Client: The target is a DUF4248 domain-containing protein from Bacteroidales, possibly just one domain of it: MENFKIRAYGIGELACCYFPDITVGAARRKLMYWISLQPDLVAALRASGFNGRVRSFLPVQVRLIVEALGEP

The starting binder is a nanobody, numbered sequentially along its chain: QVQLQESGGGLVQAGGSLRVSCAASGRTSGILMTAWFRQAPGKEREFLAAMTTDGLTNYGDSVRGRFTISRDYAKNSVDLQLDGLRPEDTAVYYCAALVLLIVGRIRPLKWYWGQGTQVTVSS

Predicted starting complex, target first:
């Protein structure tokens, strides 16, 4: 019905796209763990403005995640 | 296997403008994002701007509104237009490309860096 779109997402919002069958908190932790396994992805997210204070991914950050992990 | 060559640096008076360019060669089909950074002596490298291959952009806070990243299809380059330059913008400007490598099911990313181009802004 709906195709995944590259846009800004809340961290929990995107995580639930990847892991729809668990709680939002668990999904967020799992997504961040998957990202942490790729240091160059972590560096790319930081270079594009992601840090410990942001609660969402910018469209460019979503593109990087999807290219590294595949679409949800 | 990706080589990056920066150009367009130089000396400019405060308030002036420069355009720095980043040409990529080699196995460029895997490039996901091209970014510009700068580093002044004694300071940490600072993110300036990035553009994905499909045109999504992001800017560092210190340069938002003064610097513009763009793709020049005629030169096959990713350029950074530097406007309203100040002496504190003096630095070596680096191009970097984030490349997707596909190894089986794993999709590792790798950064490739250019050698940098000097931008000097005099008062």
């Amino acid at each position: 019905m709906e195709n995944f779109k590259i846009r800004a997402y809340g961290i929990g919002e995107l995580a639930c796209c990847y892991f729809p069958d668990i709680t939002v908190g668990a999904a967020r932790r799992k997504l961040m763990y998957w990202i942490s396994l790729q240091p160059d992805l972590v560096a790319a997210l930081r270079a594009s403005g992601f840090n410990g204070r942001v609660r969402s991914f910018l469209p460019v950050q979503v593109r990087l995640i999807v290219e590294a992990l595949g679409e949800p | 296997q990706v080589q990056l060559q920066e150009s367009g640096g130089g000396l400019v008076q405060a308030g002036g403008s420069l355009r720095v360019s980043c040409a990529a060669s080699g196995r460029t089909s895997g490039i996901l994002m091209t970014a510009w950074f700068r580093q002044a002596p004694g300071k940490e490298r600072e993110f300036l701007a990035a553009m994905t291959t499909d045109g999504l952009t992001n800017y560092g806070d210190s340069v938002r509104g003064r610097f513009t990243i763009s793709r020049d299809y005629a030169k096959n380059s990713v350029d950074l237009q530097l406007d309203g330059l100040r002496p504190e913008d003096t630095a070596v400007y680096y191009c970097a490309a984030l490349v997707l490598l596909i190894v089986g099911r794993i999709r590792p990313l790798k950064w490739y860096w250019g050698q940098g181009t000097q931008v000097t802004v005099s008062s």

How does it sit?

Consultant: It lies against a mostly helical surface. From CDR3, Leu98, Arg107, Leu109 and Trp111 cover target Asp40, Leu41, Ala44 and Ala68. CDR1 meets target Leu64 and Glu67, while framework Phe37 and Phe47 rest on target Ala47. CDR2 gathers around target Val60 and forms a salt bridge to target Arg63. All structures and binding outcomes here are computed, with no affinity measurements behind them.

Client: The first round is I102T, at a CDR3 isoleucine with no steady target contact. What happens?

Consultant: Predicted binding is essentially unchanged, so the starting sequence remains the working design. Threonine makes no lasting contact either, which probably explains the indifference.

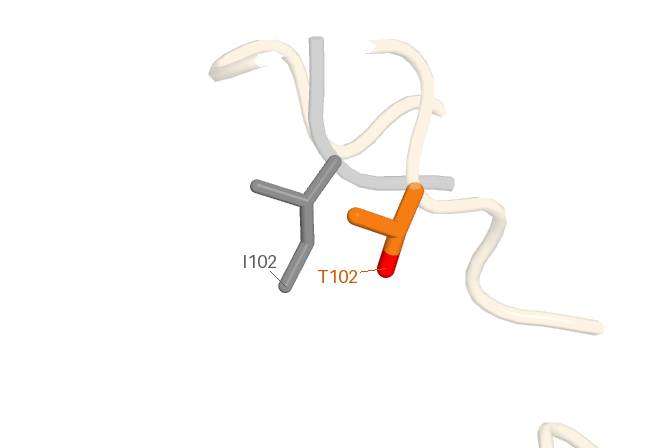
I102T has no target residue close enough to draw; close-ups show old side chains gray, new ones orange and target residues blue. Throughout, dashed lines are the polar contacts of just the one model drawn; the description keeps to bonds found in a majority of the models.

Client: Next is D54E+N58Y in CDR2. Asp54 pairs with target Arg63, while Asn58 touches target Ser48 and Val60 and hydrogen-bonds to the Ser48 backbone.

Consultant: The pair is about level by the score and is not kept. Glu54 preserves the salt bridge. Tyr58 gives up the hydrogen bond but adds packing on target Leu58, possibly an even trade.

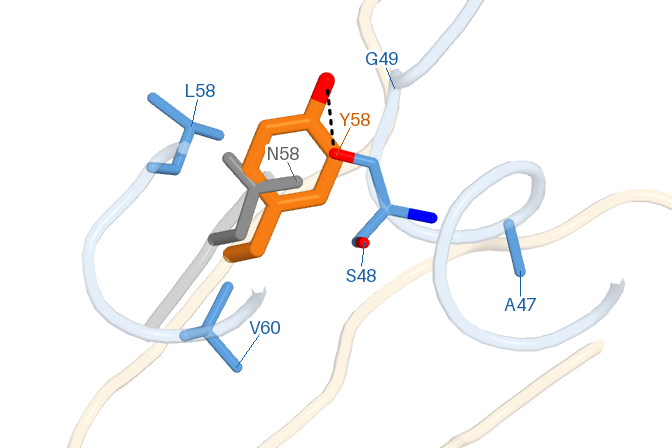
N58Y is shown with target Ala47, Ser48, Gly49, Leu58 and Val60.

Client: And T52V, where CDR2 rests on target Val60?

Consultant: Expected affinity hardly moves, and Thr52 stays. Valine, similar in shape, touches target Val60 and Arg63, so the threonine hydroxyl seems to matter little.

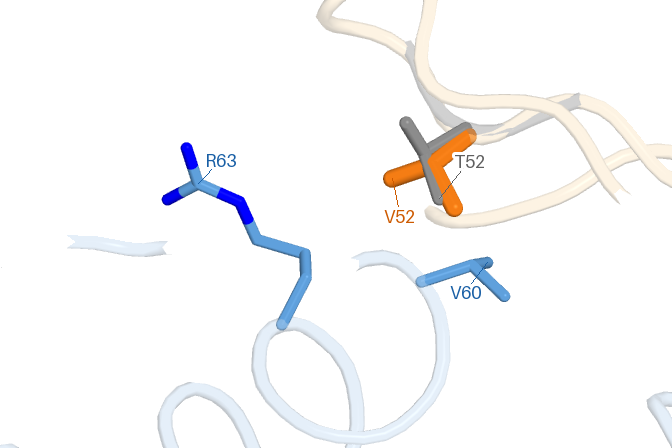
T52V is shown with target Val60 and Arg63.

Client: What about L100P+W111F in CDR3? Leu100 grazes target Glu67, and Trp111 lies on target Asp40 and Ala44.

Consultant: This is predicted to improve binding greatly and becomes the working design. Pro100 packs against target Glu67. Phe111 adds target Ala43 and a backbone hydrogen bond to Asp40, while the backbone of binder Leu109 bonds to target Gln38. A smaller ring and a stiffer loop may seat CDR3 better, though their contributions cannot be separated.

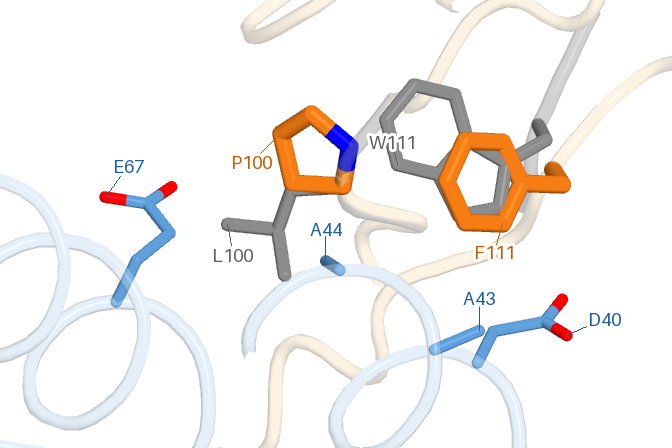
W111F and L100P are shown with target Asp40, Ala43, Ala44 and Glu67.

Client: Now V103P+F111W. Val103 in CDR3 has no steady contact, and Phe111 covers target Asp40, Ala43 and Ala44.

Consultant: It is far inferior by the score, with no reliable docking arrangement, and is dropped. The starting design accommodates tryptophan, so its bulk may not be the whole story; proline could also distort the loop.

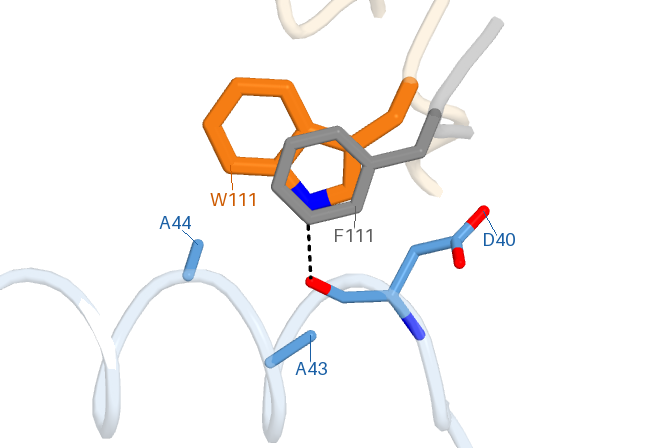
F111W is shown with target Asp40, Ala43 and Ala44.

Client: How about L32T+L98V? Leu32 in CDR1 leans on target Glu67, and Leu98 in CDR3 on target Ala44.

Consultant: Expected affinity falls sharply, so both leucines stay. The binder's placement becomes uncertain. Either shorter, beta-branched side chain might fail to reach its partner.

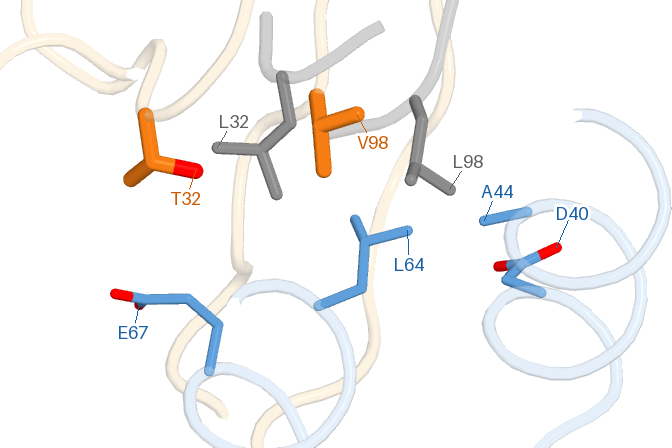
L98V and L32T are shown with target Asp40, Ala44, Leu64 and Glu67.

Client: What does R107E do? In the working design, this CDR3 arginine forms a salt bridge with target Glu67.

Consultant: It is predicted to destabilize the complex severely and is rejected. No dependable pose emerges, probably because attraction to target Glu67 becomes repulsion between like charges.

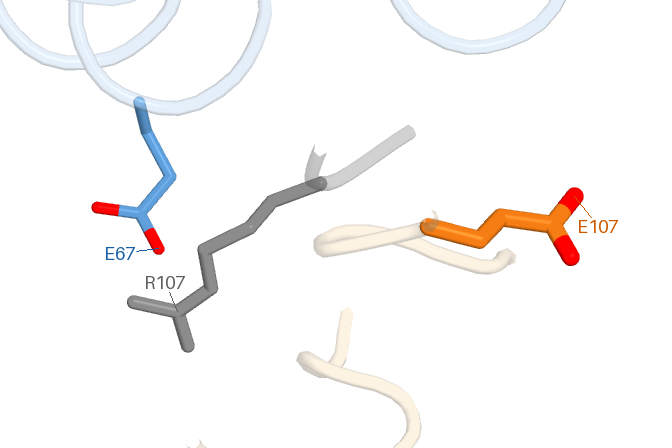
R107E, overlaid on the earlier design's pose, is shown with target Glu67.

Client: Then M33F+F111T. Met33 in CDR1 now touches target Ala44, and Phe111 sits on target Asp40, Ala43 and Ala44.

Consultant: Together they are predicted to impair binding heavily, and neither is kept. The model cannot place the binder with confidence. A rigid ring at 33 might crowd the interface, or threonine might leave the target alanines uncovered.

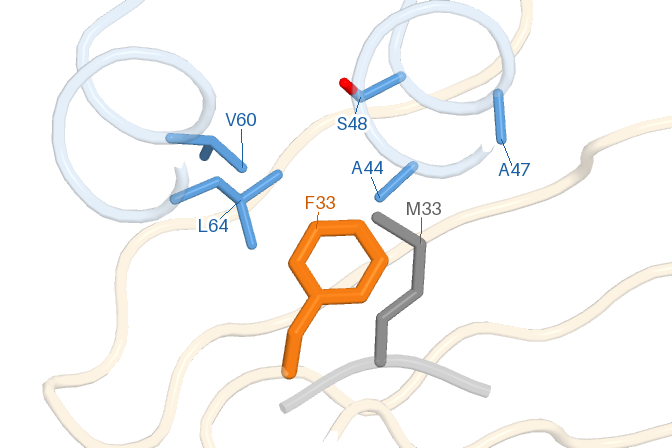
M33F is shown with target Ala44, Ala47, Ser48, Val60 and Leu64.

Client: And L32F+D54L? Leu32 contacts target Glu67, and Asp54 pairs with target Arg63.

Consultant: This variant is much inferior by the score and is set aside. Phe32 keeps target Glu67 and reaches Leu64, as binder Leu109 now does too, but Leu54 holds nothing. The lost charge pair or the ring's bulk could outweigh the extra packing.

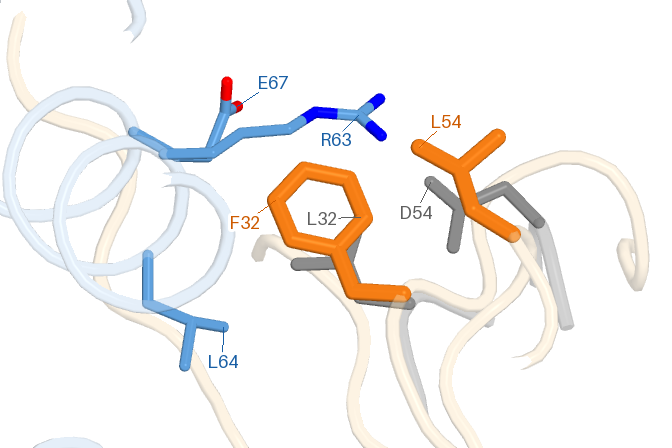
L32F and D54L are shown with target Arg63, Leu64 and Glu67.

Client: Consider K110H+F111R in CDR3. Lys110 just brushes target Asp40, while Phe111 bonds to it through the backbone and covers target Ala43 and Ala44.

Consultant: The pair is expected to reduce affinity and is discarded. His110 loses touch and Arg111 only skims target Ala43. Binder Phe47 gains target Gly49, but Leu109 loses target Gln38 and Ala68. A flexible, charged side chain probably covers the alanine patch poorly.

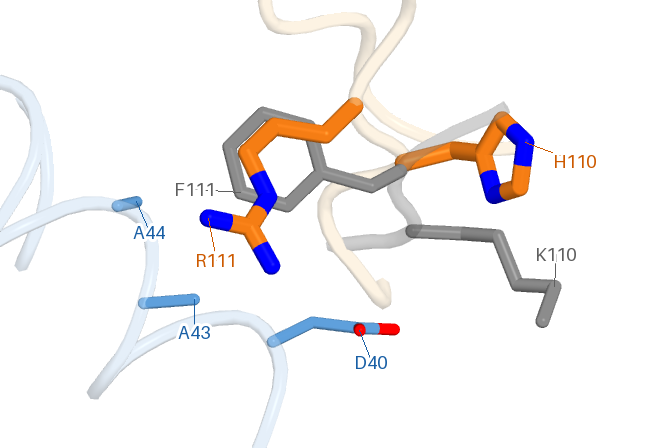
F111R and K110H are shown with target Asp40, Ala43 and Ala44.

Client: What of L109F? This CDR3 leucine packs on target Leu41 and Ala68, with a backbone hydrogen bond to Gln38.

Consultant: It is predicted to stabilize the complex and joins the working design. The ring keeps both packing partners and adds target Asp40, Ala44 and Glu67. Binder Leu32, Phe47 and Pro108 also gain contacts. Broader coverage apparently outweighs losing the Gln38 bond and Phe111's hold on target Asp40.

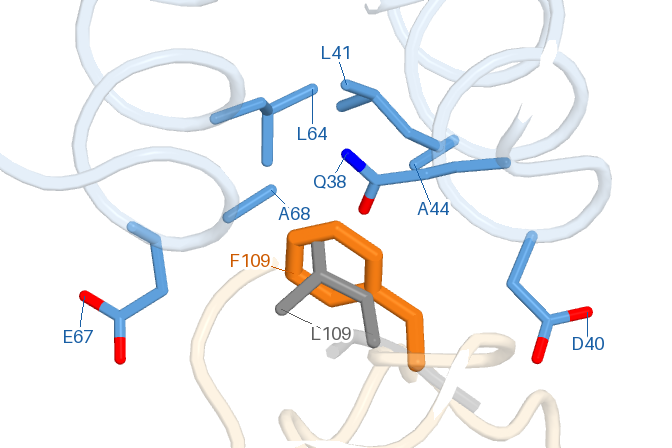
L109F is shown with target Gln38, Asp40, Leu41, Ala44, Leu64, Glu67 and Ala68.

Client: Next comes T52D+F111V. Thr52 touches target Val60, and Phe111 now spans target Ala43, Ala44 and Ala47.

Consultant: Predicted binding is badly impaired, so the working design stands. No convincing pose is found. A charge beside nonpolar target Val60 could be costly, as could removing the ring from the alanines.

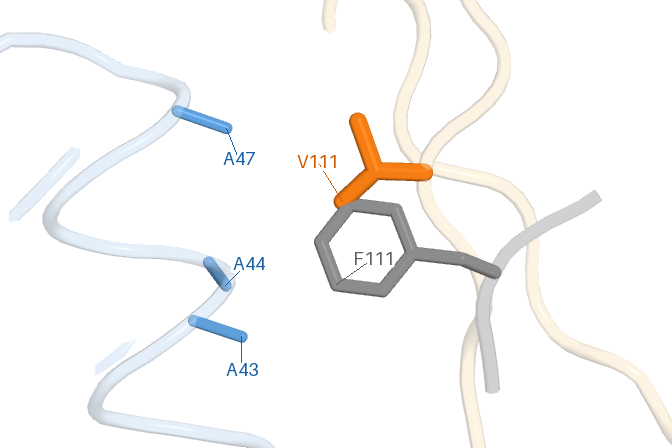
F111V is shown with target Ala43, Ala44 and Ala47.

Client: How does I102T fare in this background, where Ile102 still has no steady partner?

Consultant: It ties, roughly, by the score and is not adopted. Binder Phe109 picks up target Leu64, but Thr102 itself appears to stay outside the interface.

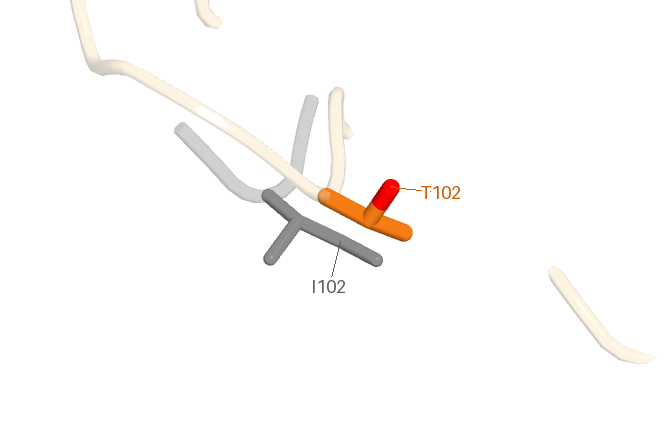
I102T is shown with no target residue near enough to draw.

Client: And P108F, at the CDR3 proline resting on target Asp40?

Consultant: This is expected to enhance affinity and is carried forward. Phe108 only grazes target Asp40, but the backbone of binder Phe109 gains a hydrogen bond to that residue. Removing proline's constraint may let the loop settle, so the benefit could be indirect.

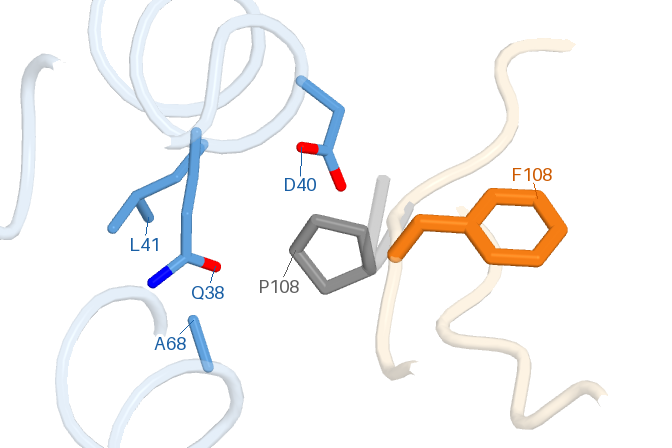
P108F is shown with target Gln38, Asp40, Leu41 and Ala68.

Client: Now L101V+F109L in CDR3. Leu101 has no steady contact. Phe109 touches target Asp40, Leu41, Ala44, Glu67 and Ala68, and bonds to Asp40 through its backbone.

Consultant: The combination is superior by the score and becomes the working design. Val101 makes no steady contact, while Leu109 regains the target Gln38 bond and packs on Leu41, Leu64, Glu67 and Ala68. Binder Met33 shifts from target Leu64 to Ala44, Ala50 and Asn58 engage target Ala47, and some framework contacts fade. The preference at 109 may depend on its neighbors, now Phe108, though Val101 could also contribute.

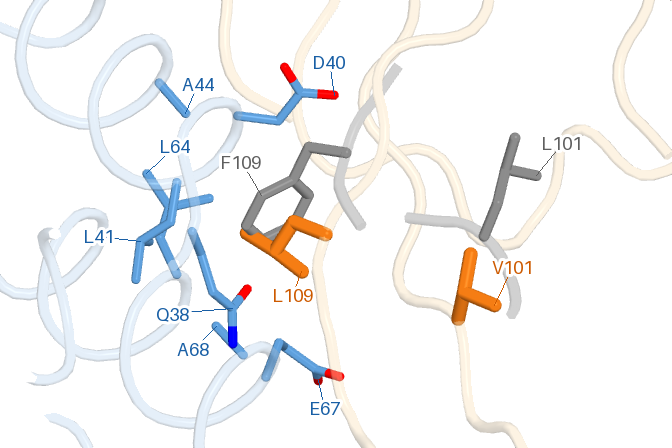
F109L and L101V are shown with target Gln38, Asp40, Leu41, Ala44, Leu64, Glu67 and Ala68.

Client: What about L98M, where CDR3 meets target Ala44?

Consultant: It is predicted to destabilize the complex markedly, so Leu98 stays. Methionine still touches target Ala44, but the preceding shifts in CDR1, CDR2 and the framework reverse. Leucine's shape may set the fit, although the contacts hardly explain so large a drop.

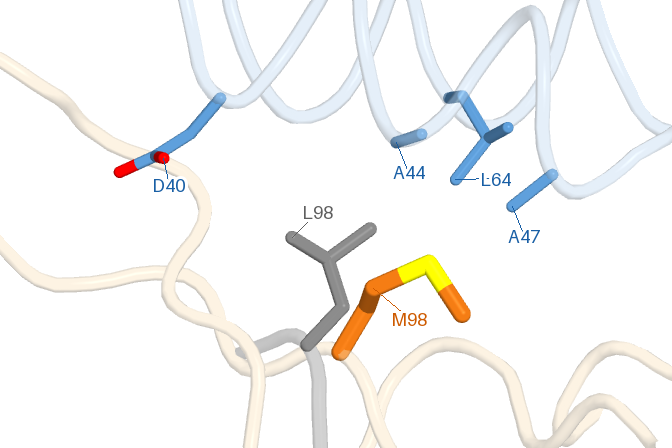
L98M is shown with target Asp40, Ala44, Ala47 and Leu64.

Client: Then D54S+F111I. Asp54 pairs with target Arg63, and Phe111 again holds target Asp40, Ala43 and Ala44.

Consultant: A steep reduction in affinity is expected, and both edits are dropped. The binding pose is unresolved. Serine lacks the charge and isoleucine the flat ring, and either loss might matter.

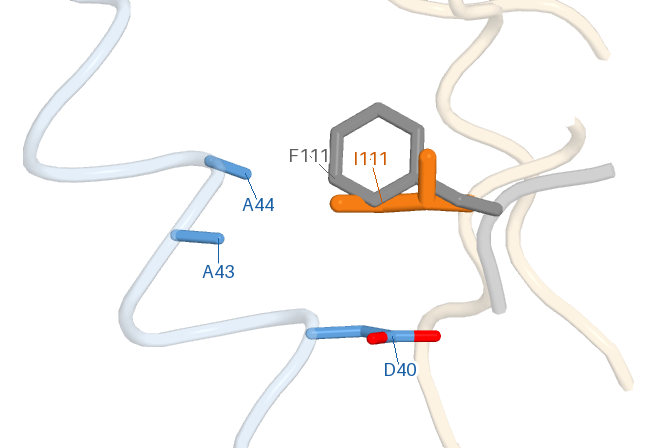
F111I is shown with target Asp40, Ala43 and Ala44.

Client: How about L56G+K110V? Leu56 in CDR2 lightly touches target Ser48, Leu58 and Val60, and Lys110 skims target Asp40.

Consultant: Predicted stability is about the same, and the working design is unchanged. Gly56 makes no contact, and Val110 still brushes target Asp40. Binder Leu109 loses target Leu64, and Asp54's salt bridge disappears, which suggests that this bridge is dispensable here.

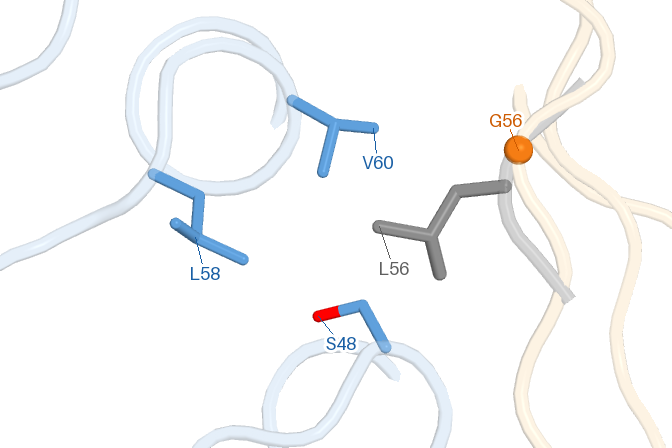
L56G is shown with target Ser48, Leu58 and Val60.

Client: And F108S+F111H? Phe108 now rests on target Gln38, and Phe111 on target Asp40, Ala43 and Ala44.

Consultant: They are predicted to impair binding substantially and are not kept. Ser108 hydrogen-bonds to target Asp40, and His111 bonds to its backbone while covering both alanines. Binder Met33 moves back to target Leu64, and Ala50 and Asn58 release target Ala47. The polar bonds seemingly cannot replace nonpolar packing.

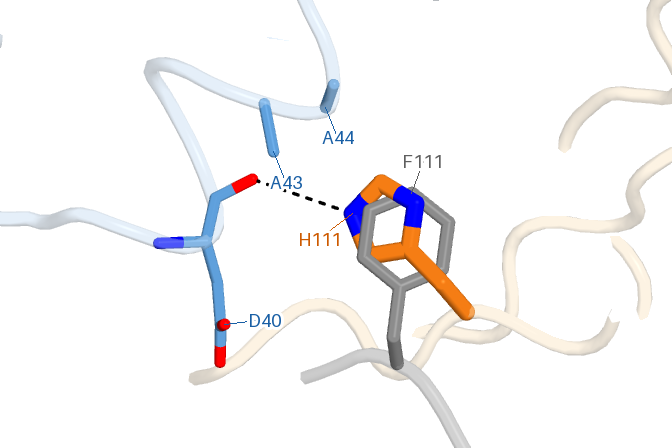
F111H is shown with target Asp40, Ala43 and Ala44.

Client: Which design is best overall?

Consultant: The one carrying L100P+L101V+P108F+W111F, with leucine restored at 109. It is far superior to the start by the score, and its interface is confidently predicted: QVQLQESGGGLVQAGGSLRVSCAASGRTSGILMTAWFRQAPGKEREFLAAMTTDGLTNYGDSVRGRFTISRDYAKNSVDLQLDGLRPEDTAVYYCAALVPVIVGRIRFLKFYWGQGTQVTVSS

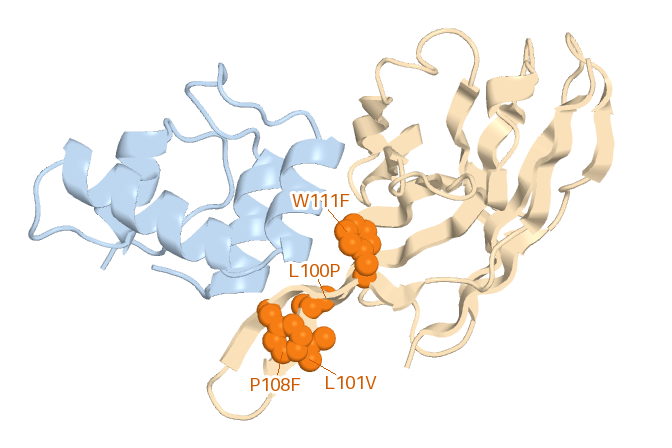
The whole final complex has the target pale blue, the binder pale orange and side chains differing from the start as orange spheres.

Client: So what does this target want from a binder?

Consultant: The predictions favor nonpolar cover for its helices, secured by CDR3 backbone hydrogen bonds to target Gln38 and Asp40. On the binder, that means Phe111 over target Ala43 and Ala44, Leu98 against Ala44, and leucine or phenylalanine at 109, depending on context, over Leu41 and Ala68. They also favor a positive Arg107 facing target Glu67, phenylalanine over proline at 108, and Pro100 together with Phe111.

Binder Leu32 and Met33 look worth keeping, though they are only changed in pairs. Positions 102, 56 and 110 seem tolerant, as do conservative changes at 52 and 54. The predictions argue against a negative charge at 107, methionine at 98 and replacing Phe111, although every such replacement comes with a second edit.